# Sequence changes in a minibinder against the head-tail joining protein

Target, the head-tail joining protein: MSTISRLYTTTISNTRQVWSGNLSSDTAVGSFSGHVQQARPELAESLGETWSKVFSIWCAVGTDVSEGDKLTIASGNYAGTYHVQQIQKNAVGINAHLELVVTLVP

Starting binder: SKEVQQRAFEILDFIIDVIFDYGGKLSLEQLRYYRKIVKMIIQYAEDNSDEASDSNFYYLKFPANALLPLIEKFIEKKQQ

All structures and binding changes described here are computational predictions, not experimental observations.

## His58, Met62 and Val66

This binder mutant has histidine in place of Tyr58, methionine in place of Phe62 and valine in place of Ala66. Predicted outcome: a large loss of affinity. In the parent sequence, these helix 3 positions meet the target: both aromatic rings lie against its Trp58, and Ala66 against its Leu7 and His35. The mutant cannot be placed reliably, so its contacts are unknown.

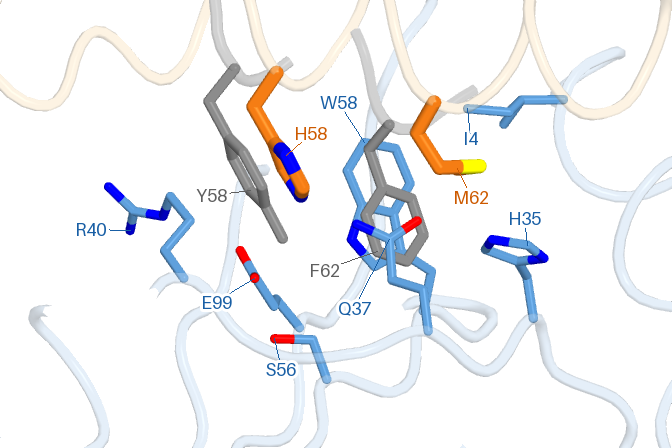
Changes to His58 and Met62 (old side chains gray, new orange), with target Gln37, Arg40, Trp58 and Glu99 in blue. These views use one predicted model apiece and draw its polar contacts as dashes; the text follows the consensus of the predictions, so the two can differ.

## His58 and Met62

With histidine in place of Tyr58 and methionine in place of Phe62, the binder is expected to bind less avidly. Tyr58 rests against target Arg40, Trp58 and Glu99 and hydrogen-bonds to the last, whereas the shorter histidine only grazes Trp58 and Glu99. Met62 retains most of the phenylalanine's contacts. Reduced aromatic packing may explain the loss.

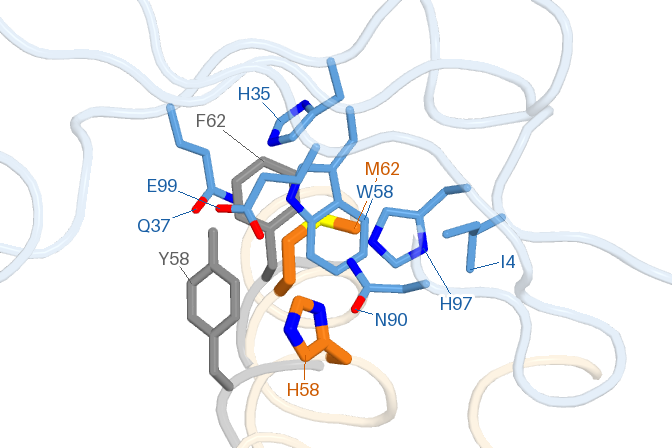
Changes to His58 and Met62, with target His35, Gln37, Trp58 and Glu99.

## Ser58, Met62 and Ser65

The changes are serine in place of Tyr58, methionine in place of Phe62 and serine in place of Asn65. Predicted affinity: much worse. Of the tyrosine's target partners, Ser58 keeps only Trp58. Position 62 loses its backbone hydrogen bond to target Gln37, and position 65 its faint contact there. Binder Phe57 gains target Arg40, but binder Tyr59 leaves Trp58, suggesting a wider disturbance of helix 3.

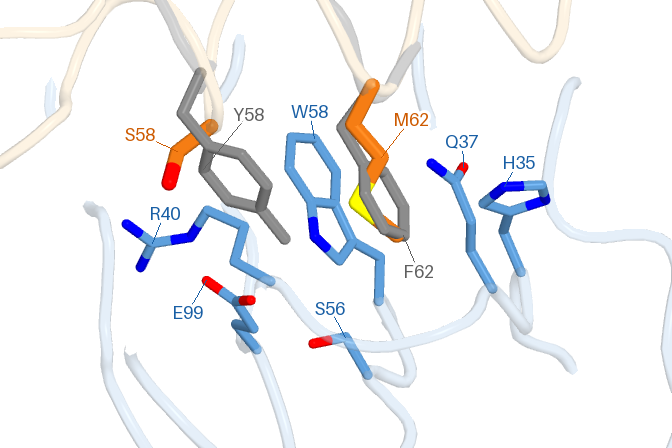
Changes to Ser58 and Met62, with target Gln37, Arg40, Trp58 and Glu99.

## Ala13, Gln21 and Ser66

Compared with the parent sequence, the binder carrying alanine in place of Asp13, glutamine in place of Asp21 and serine in place of Ala66 shows a large predicted loss of affinity. Originally, Asp13 touches target Thr3, Asp21 forms a salt bridge with target Arg6, and Ala66 meets target Leu7 and His35. Removing the charge pair or setting a hydroxyl beside leucine could be costly, but no dependable complex emerges to support either idea.

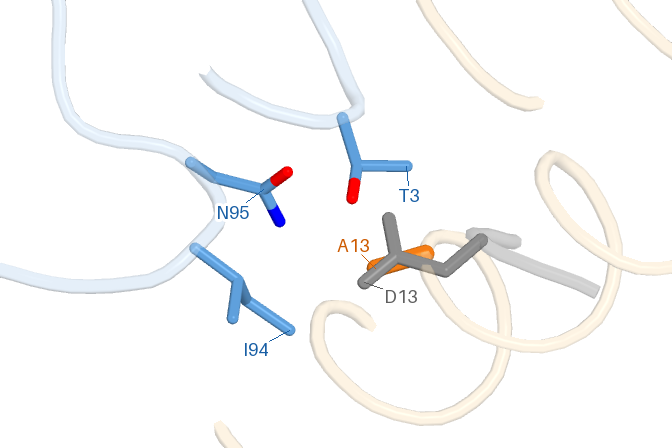
The change to Ala13, with target Thr3, Ile94 and Asn95.

## His58, Ala63 and Val66

According to the prediction, histidine in place of Tyr58, alanine in place of Pro63 and valine in place of Ala66 make the binder better at holding the target. Each position keeps only part of its target contacts: His58 retains Arg40, Ala63 retains Ile4 and Val66 retains Leu7. Binder Phe62 also leaves target Gln37. On helix 1, however, Phe9 gains target Ile4, and Asp13 now hydrogen-bonds to target Thr3.

Proline lacks the amide hydrogen used in helical bonding, so its removal may let helix 3 settle differently, although no mutant isolates this change. This mutant becomes the parent sequence.

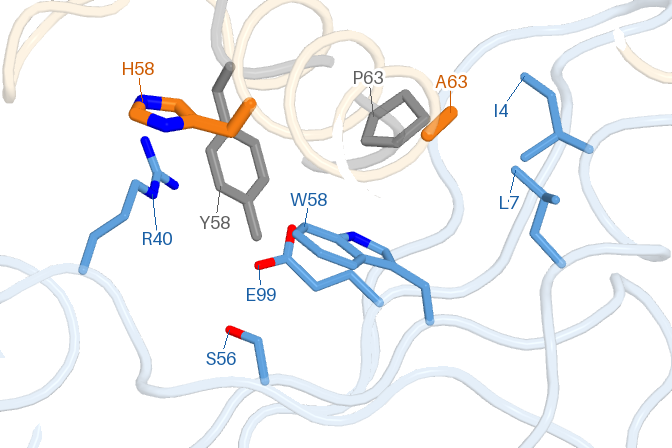
Changes to His58 and Ala63, with target Ile4, Leu7, Arg40 and Trp58.

## Ala13 and Met62

This mutant has alanine in place of Asp13 and methionine in place of Phe62. Predicted outcome: a gain of affinity. Ala13 trades hydrogen bonds to target Thr3 for packing and stays against target Ile94, perhaps sparing the cost of burying a charge. Met62 keeps target His35 and Trp58 but gives up Ile4 and Tyr8. Nearby, binder Val66 gains target His35, while Ala63 eases away from Ile4.

Both changes appear in earlier, unfavorable mutants, so their value may depend on the surrounding sequence. Both are carried into the new parent sequence.

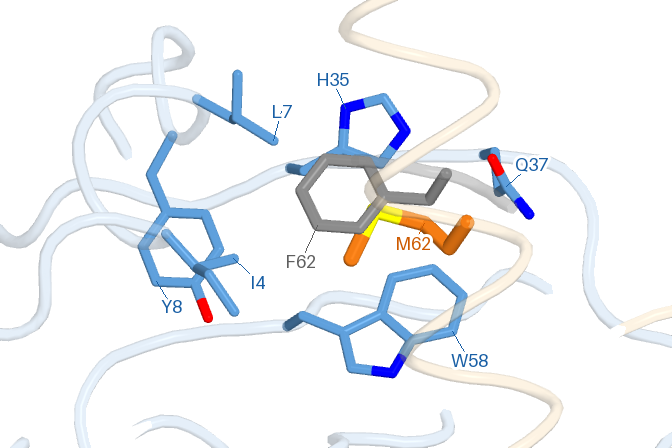
The change to Met62, with target Ile4, Tyr8, His35 and Trp58.

## Phe59 and Asn80

With phenylalanine in place of Tyr59 and asparagine in place of Gln80, the binder is expected to bind much as before. Phe59 loses the hydrogen bond to target Tyr8 but still nestles among target Ile4, Trp58, Asn95 and His97, suggesting that the ring matters more than its hydroxyl. Terminal residue 80 has no lasting target contact in either form. Neither change is kept.

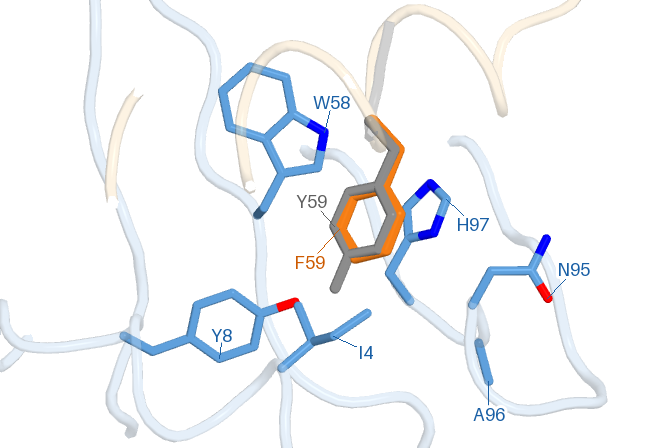
The change to Phe59, with target Ile4, Tyr8, Trp58 and His97.

## Asp51 and Asn55

The changes are aspartate in place of Glu51 and asparagine in place of Ser55. Predicted affinity: essentially maintained. On helix 3, Ser55 hydrogen-bonds to target Asn90, whereas Asn55 bonds to target Arg40 and Gln88, possibly an even exchange. Loop residue 51 stays off the target. The parent sequence is retained.

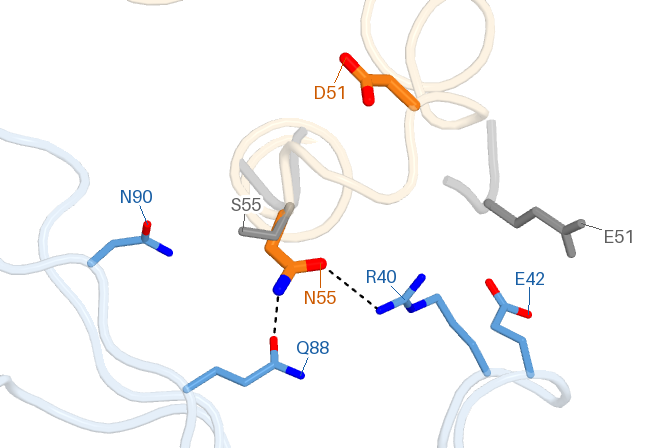
Changes to Asp51 and Asn55, with target Arg40, Glu42, Gln88 and Asn90.

## Ile28 and Asn80

Compared with the parent sequence, the binder carrying isoleucine in place of Leu28 and asparagine in place of Gln80 shows about the same computed affinity. These conservative changes, in helix 2 and at the chain end, engage the target neither before nor after, and are not adopted.

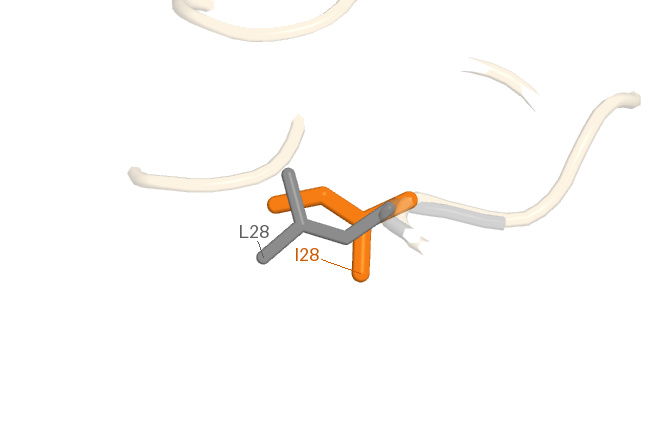
The change to Ile28, with no target residue near enough to draw.

## Ile66 and Phe70

According to the prediction, isoleucine in place of Val66 and phenylalanine in place of Leu70 make the binder worse at holding the target. Ile66 meets target Leu7 and His35 just as valine does, and Phe70 loses only a marginal contact with Leu7. The contacts do not explain the loss, though added bulk may fit this part of helix 3 poorly.

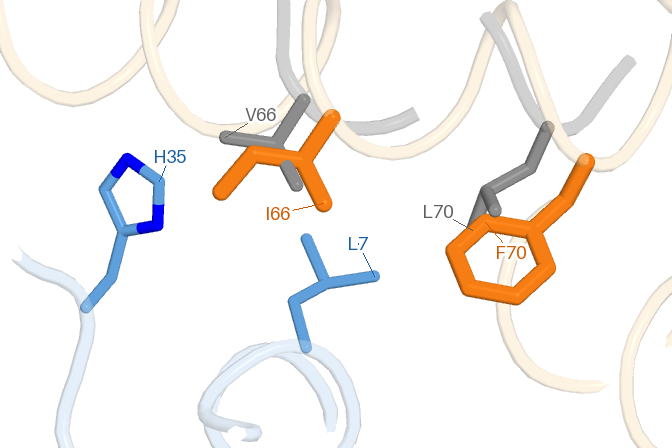
Changes to Ile66 and Phe70, with target Leu7 and His35.

## Phe59 and Gly69

This mutant has phenylalanine in place of Tyr59 and glycine in place of Pro69. Predicted outcome: no appreciable change in affinity. Phe59 again preserves the ring packing without the bond to target Tyr8. Position 69 lies off the interface, and glycine, like proline, is a poor helix former. The parent sequence stands.

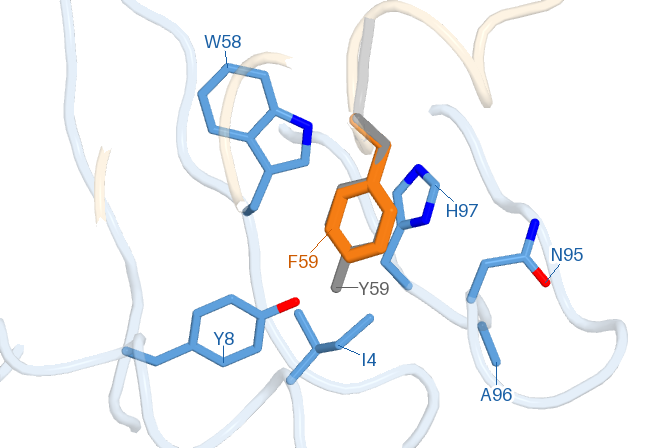
The change to Phe59, with target Tyr8, Trp58, Asn95 and His97.

## Lys29, Phe59 and Val70

With lysine in place of Glu29, phenylalanine in place of Tyr59 and valine in place of Leu70, the binder is modelled to bind about as avidly as before. The charge reversal on helix 2 lies outside the interface, and Phe59 packs as tyrosine does. Val70 no longer brushes target Leu7, a contact that seems dispensable. None is carried forward.

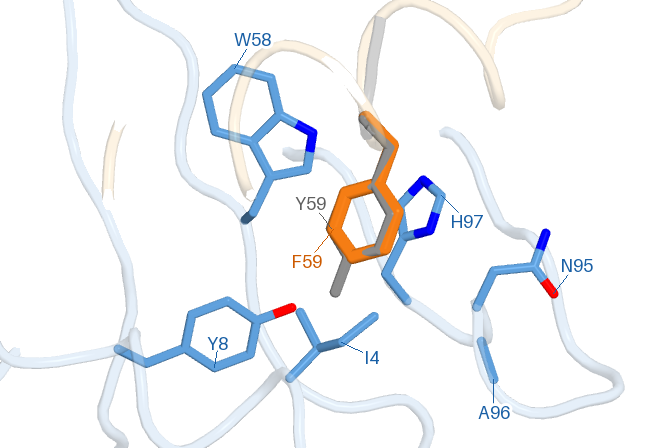
The change to Phe59, with target Ile4, Tyr8 and Trp58.

## Ala16 and Leu63

The changes are alanine in place of Ile16 and leucine in place of Ala63. Predicted affinity: worsened. From helix 1, Ile16 fits against Thr3, Ile4, Arg6 and Leu7 of the target's N-terminal helix, and alanine holds none of them. Binder Phe9 also loses target Ile4, and His58 exchanges its hydrogen bond to target Arg40 for contact with target Trp58. Leu63 packs against Ile4 and Leu7, and binder Leu67 reaches Leu7, but this apparently cannot replace the isoleucine.

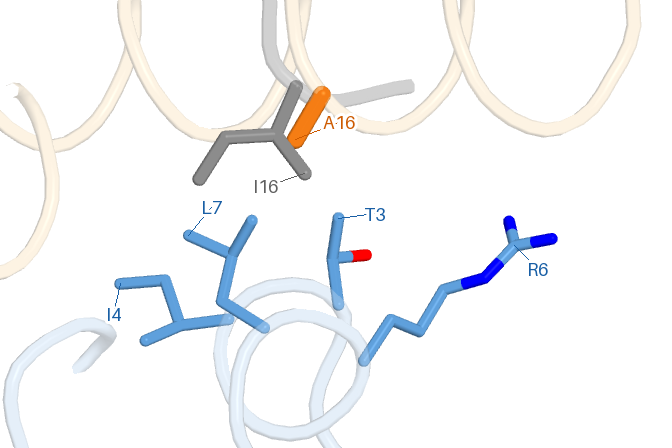
The change to Ala16, with target Thr3, Ile4, Arg6 and Leu7.

## Arg16, Leu55 and Ala70

Compared with the parent sequence, the binder carrying arginine in place of Ile16, leucine in place of Ser55 and alanine in place of Leu70 shows a large predicted loss of affinity. Its binding geometry is uncertain. In the parent arrangement, Arg16 would bring positive charge into a largely nonpolar site beside target Arg6, and Leu55 could not replace serine's hydrogen bond to target Asn90. Ala70 would probably forfeit only a light contact with target Leu7.

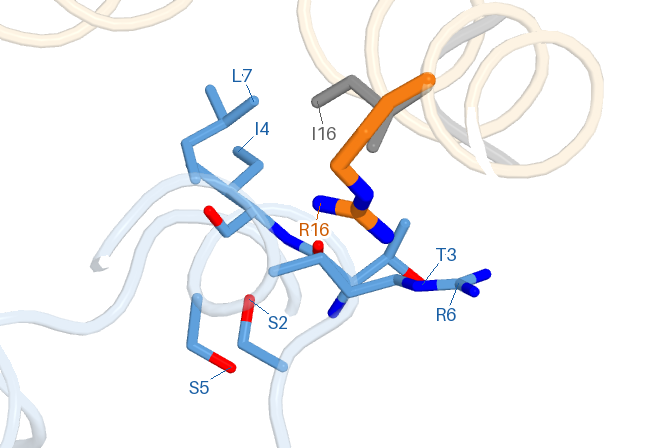
The change to Arg16, superimposed on the parent pose, with target Thr3, Ile4, Arg6 and Leu7.

## Asp24 and Phe59

According to the prediction, aspartate in place of Gly24 and phenylalanine in place of Tyr59 make the binder little better or worse at holding the target. Position 24 on helix 1 has no stable target partner with either residue, and Phe59 sheds only the bond to target Tyr8. The parent sequence is unchanged.

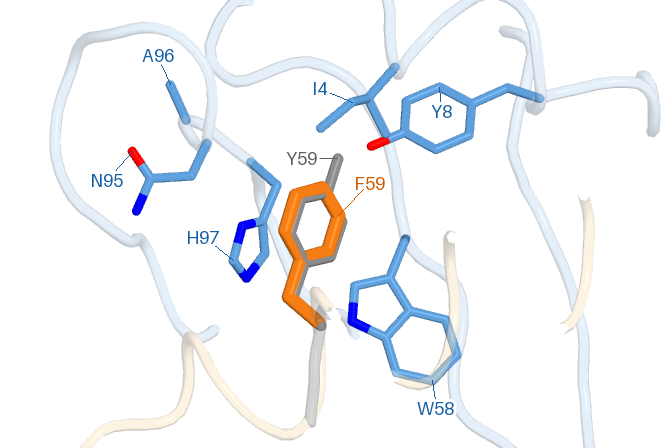
The change to Phe59, with target Tyr8, Asn95 and His97.

## Ser36, Leu41 and Phe59

This mutant has serine in place of Lys36, leucine in place of Ile41 and phenylalanine in place of Tyr59. Predicted outcome: about the same affinity. Both helix 2 positions remain clear of the target, while the ring at 59 keeps its packing partners. The changes are not retained.

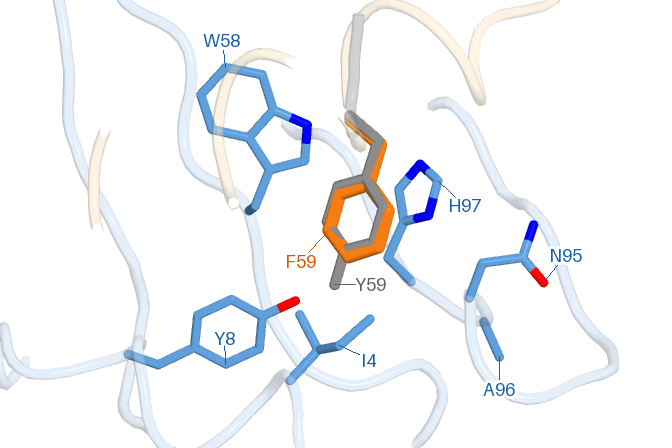
The change to Phe59, with target Ile4, Trp58 and His97.

## Phe58, Pro63 and Ala66

With phenylalanine in place of His58, proline in place of Ala63 and alanine in place of Val66, the binder is expected to bind far less avidly. No trustworthy arrangement is found, so explanations rest on the parent's contacts. Phenylalanine cannot reproduce histidine's hydrogen bond to target Arg40, alanine offers less surface to target Leu7 and His35, and proline may distort helix 3 near target Ile4. Every mutant pairing Pro63 with Met62 fares poorly, although each also changes position 58.

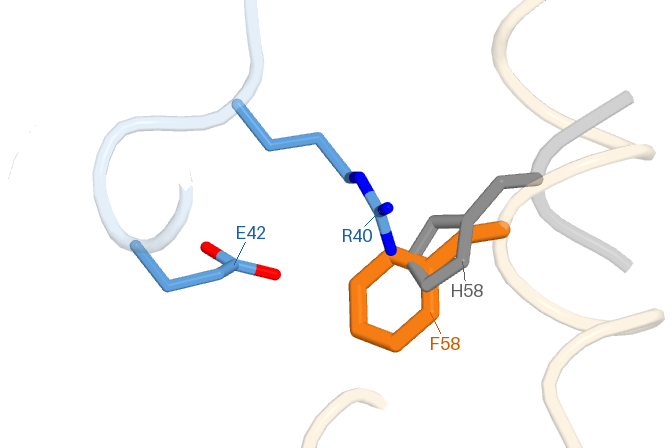
The change to Phe58, with target Arg40 and Glu42.

## Met20 and Gly51

The changes are methionine in place of Phe20 and glycine in place of Glu51. Predicted affinity: roughly maintained. On helix 1, Met20 stays against target Arg6 but loses target Leu7, suggesting that a flexible nonpolar chain suffices here. Loop position 51 remains out of contact. Neither change is kept.

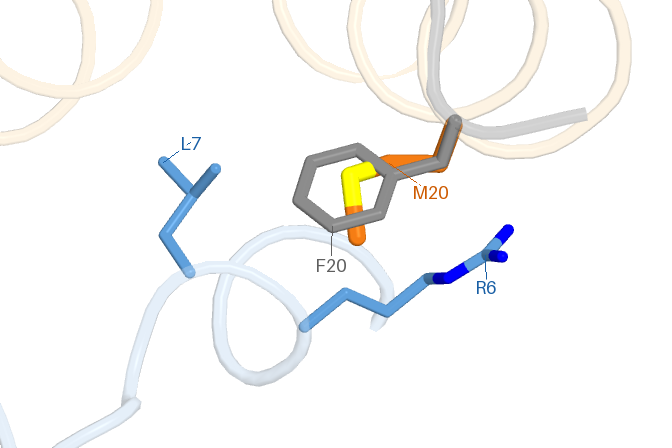
The change to Met20, with target Arg6 and Leu7.

## The resulting design

The best design has alanine in place of Asp13, histidine in place of Tyr58, methionine in place of Phe62, alanine in place of Pro63 and valine in place of Ala66. It is predicted to bind far better than the starting binder, through a confidently modelled interface.

Final binder: SKEVQQRAFEILAFIIDVIFDYGGKLSLEQLRYYRKIVKMIIQYAEDNSDEASDSNFHYLKMAANVLLPLIEKFIEKKQQ

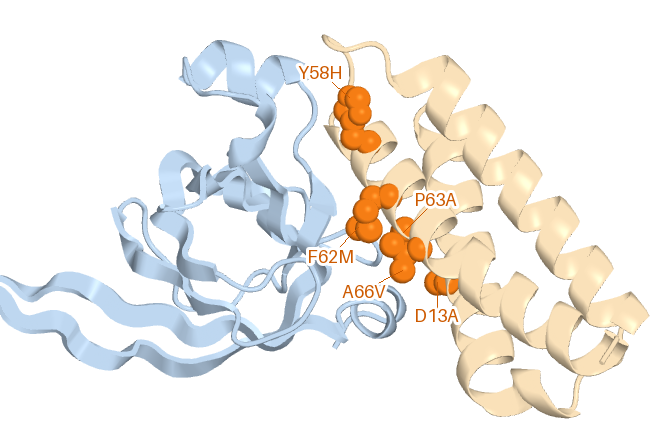
The final complex, with the target pale blue, the binder pale orange and side chains differing from the start as orange spheres.

## What the predictions favor

On binder helix 1, the predictions favor nonpolar coverage of the target's N-terminal helix. This calls for a sizeable aliphatic residue such as isoleucine at 16, flanked by Phe9, a small Ala13 and phenylalanine or methionine at 20. Binder Asp17 and Asp21 supply negative charge for target Arg6.

On helix 3, they favor an aromatic ring at 59, with or without a hydroxyl, against target Ile4, Trp58, Asn95 and His97. Met62, Ala63 and Val66 work as a set of modest nonpolar residues facing target Leu7, His35 and Trp58. Polar Ser55, Asn56 and His58 hydrogen-bond to target Asn90, Asn95 and Arg40, respectively. The tested positions in helix 2 and the loops appear tolerant.

Because all changes come in groups, the cautions are inferences. The predictions argue against a small or charged residue at 16, removing the charge at 21, proline at 63 alongside Met62, and enlarging positions 66 and 70 together.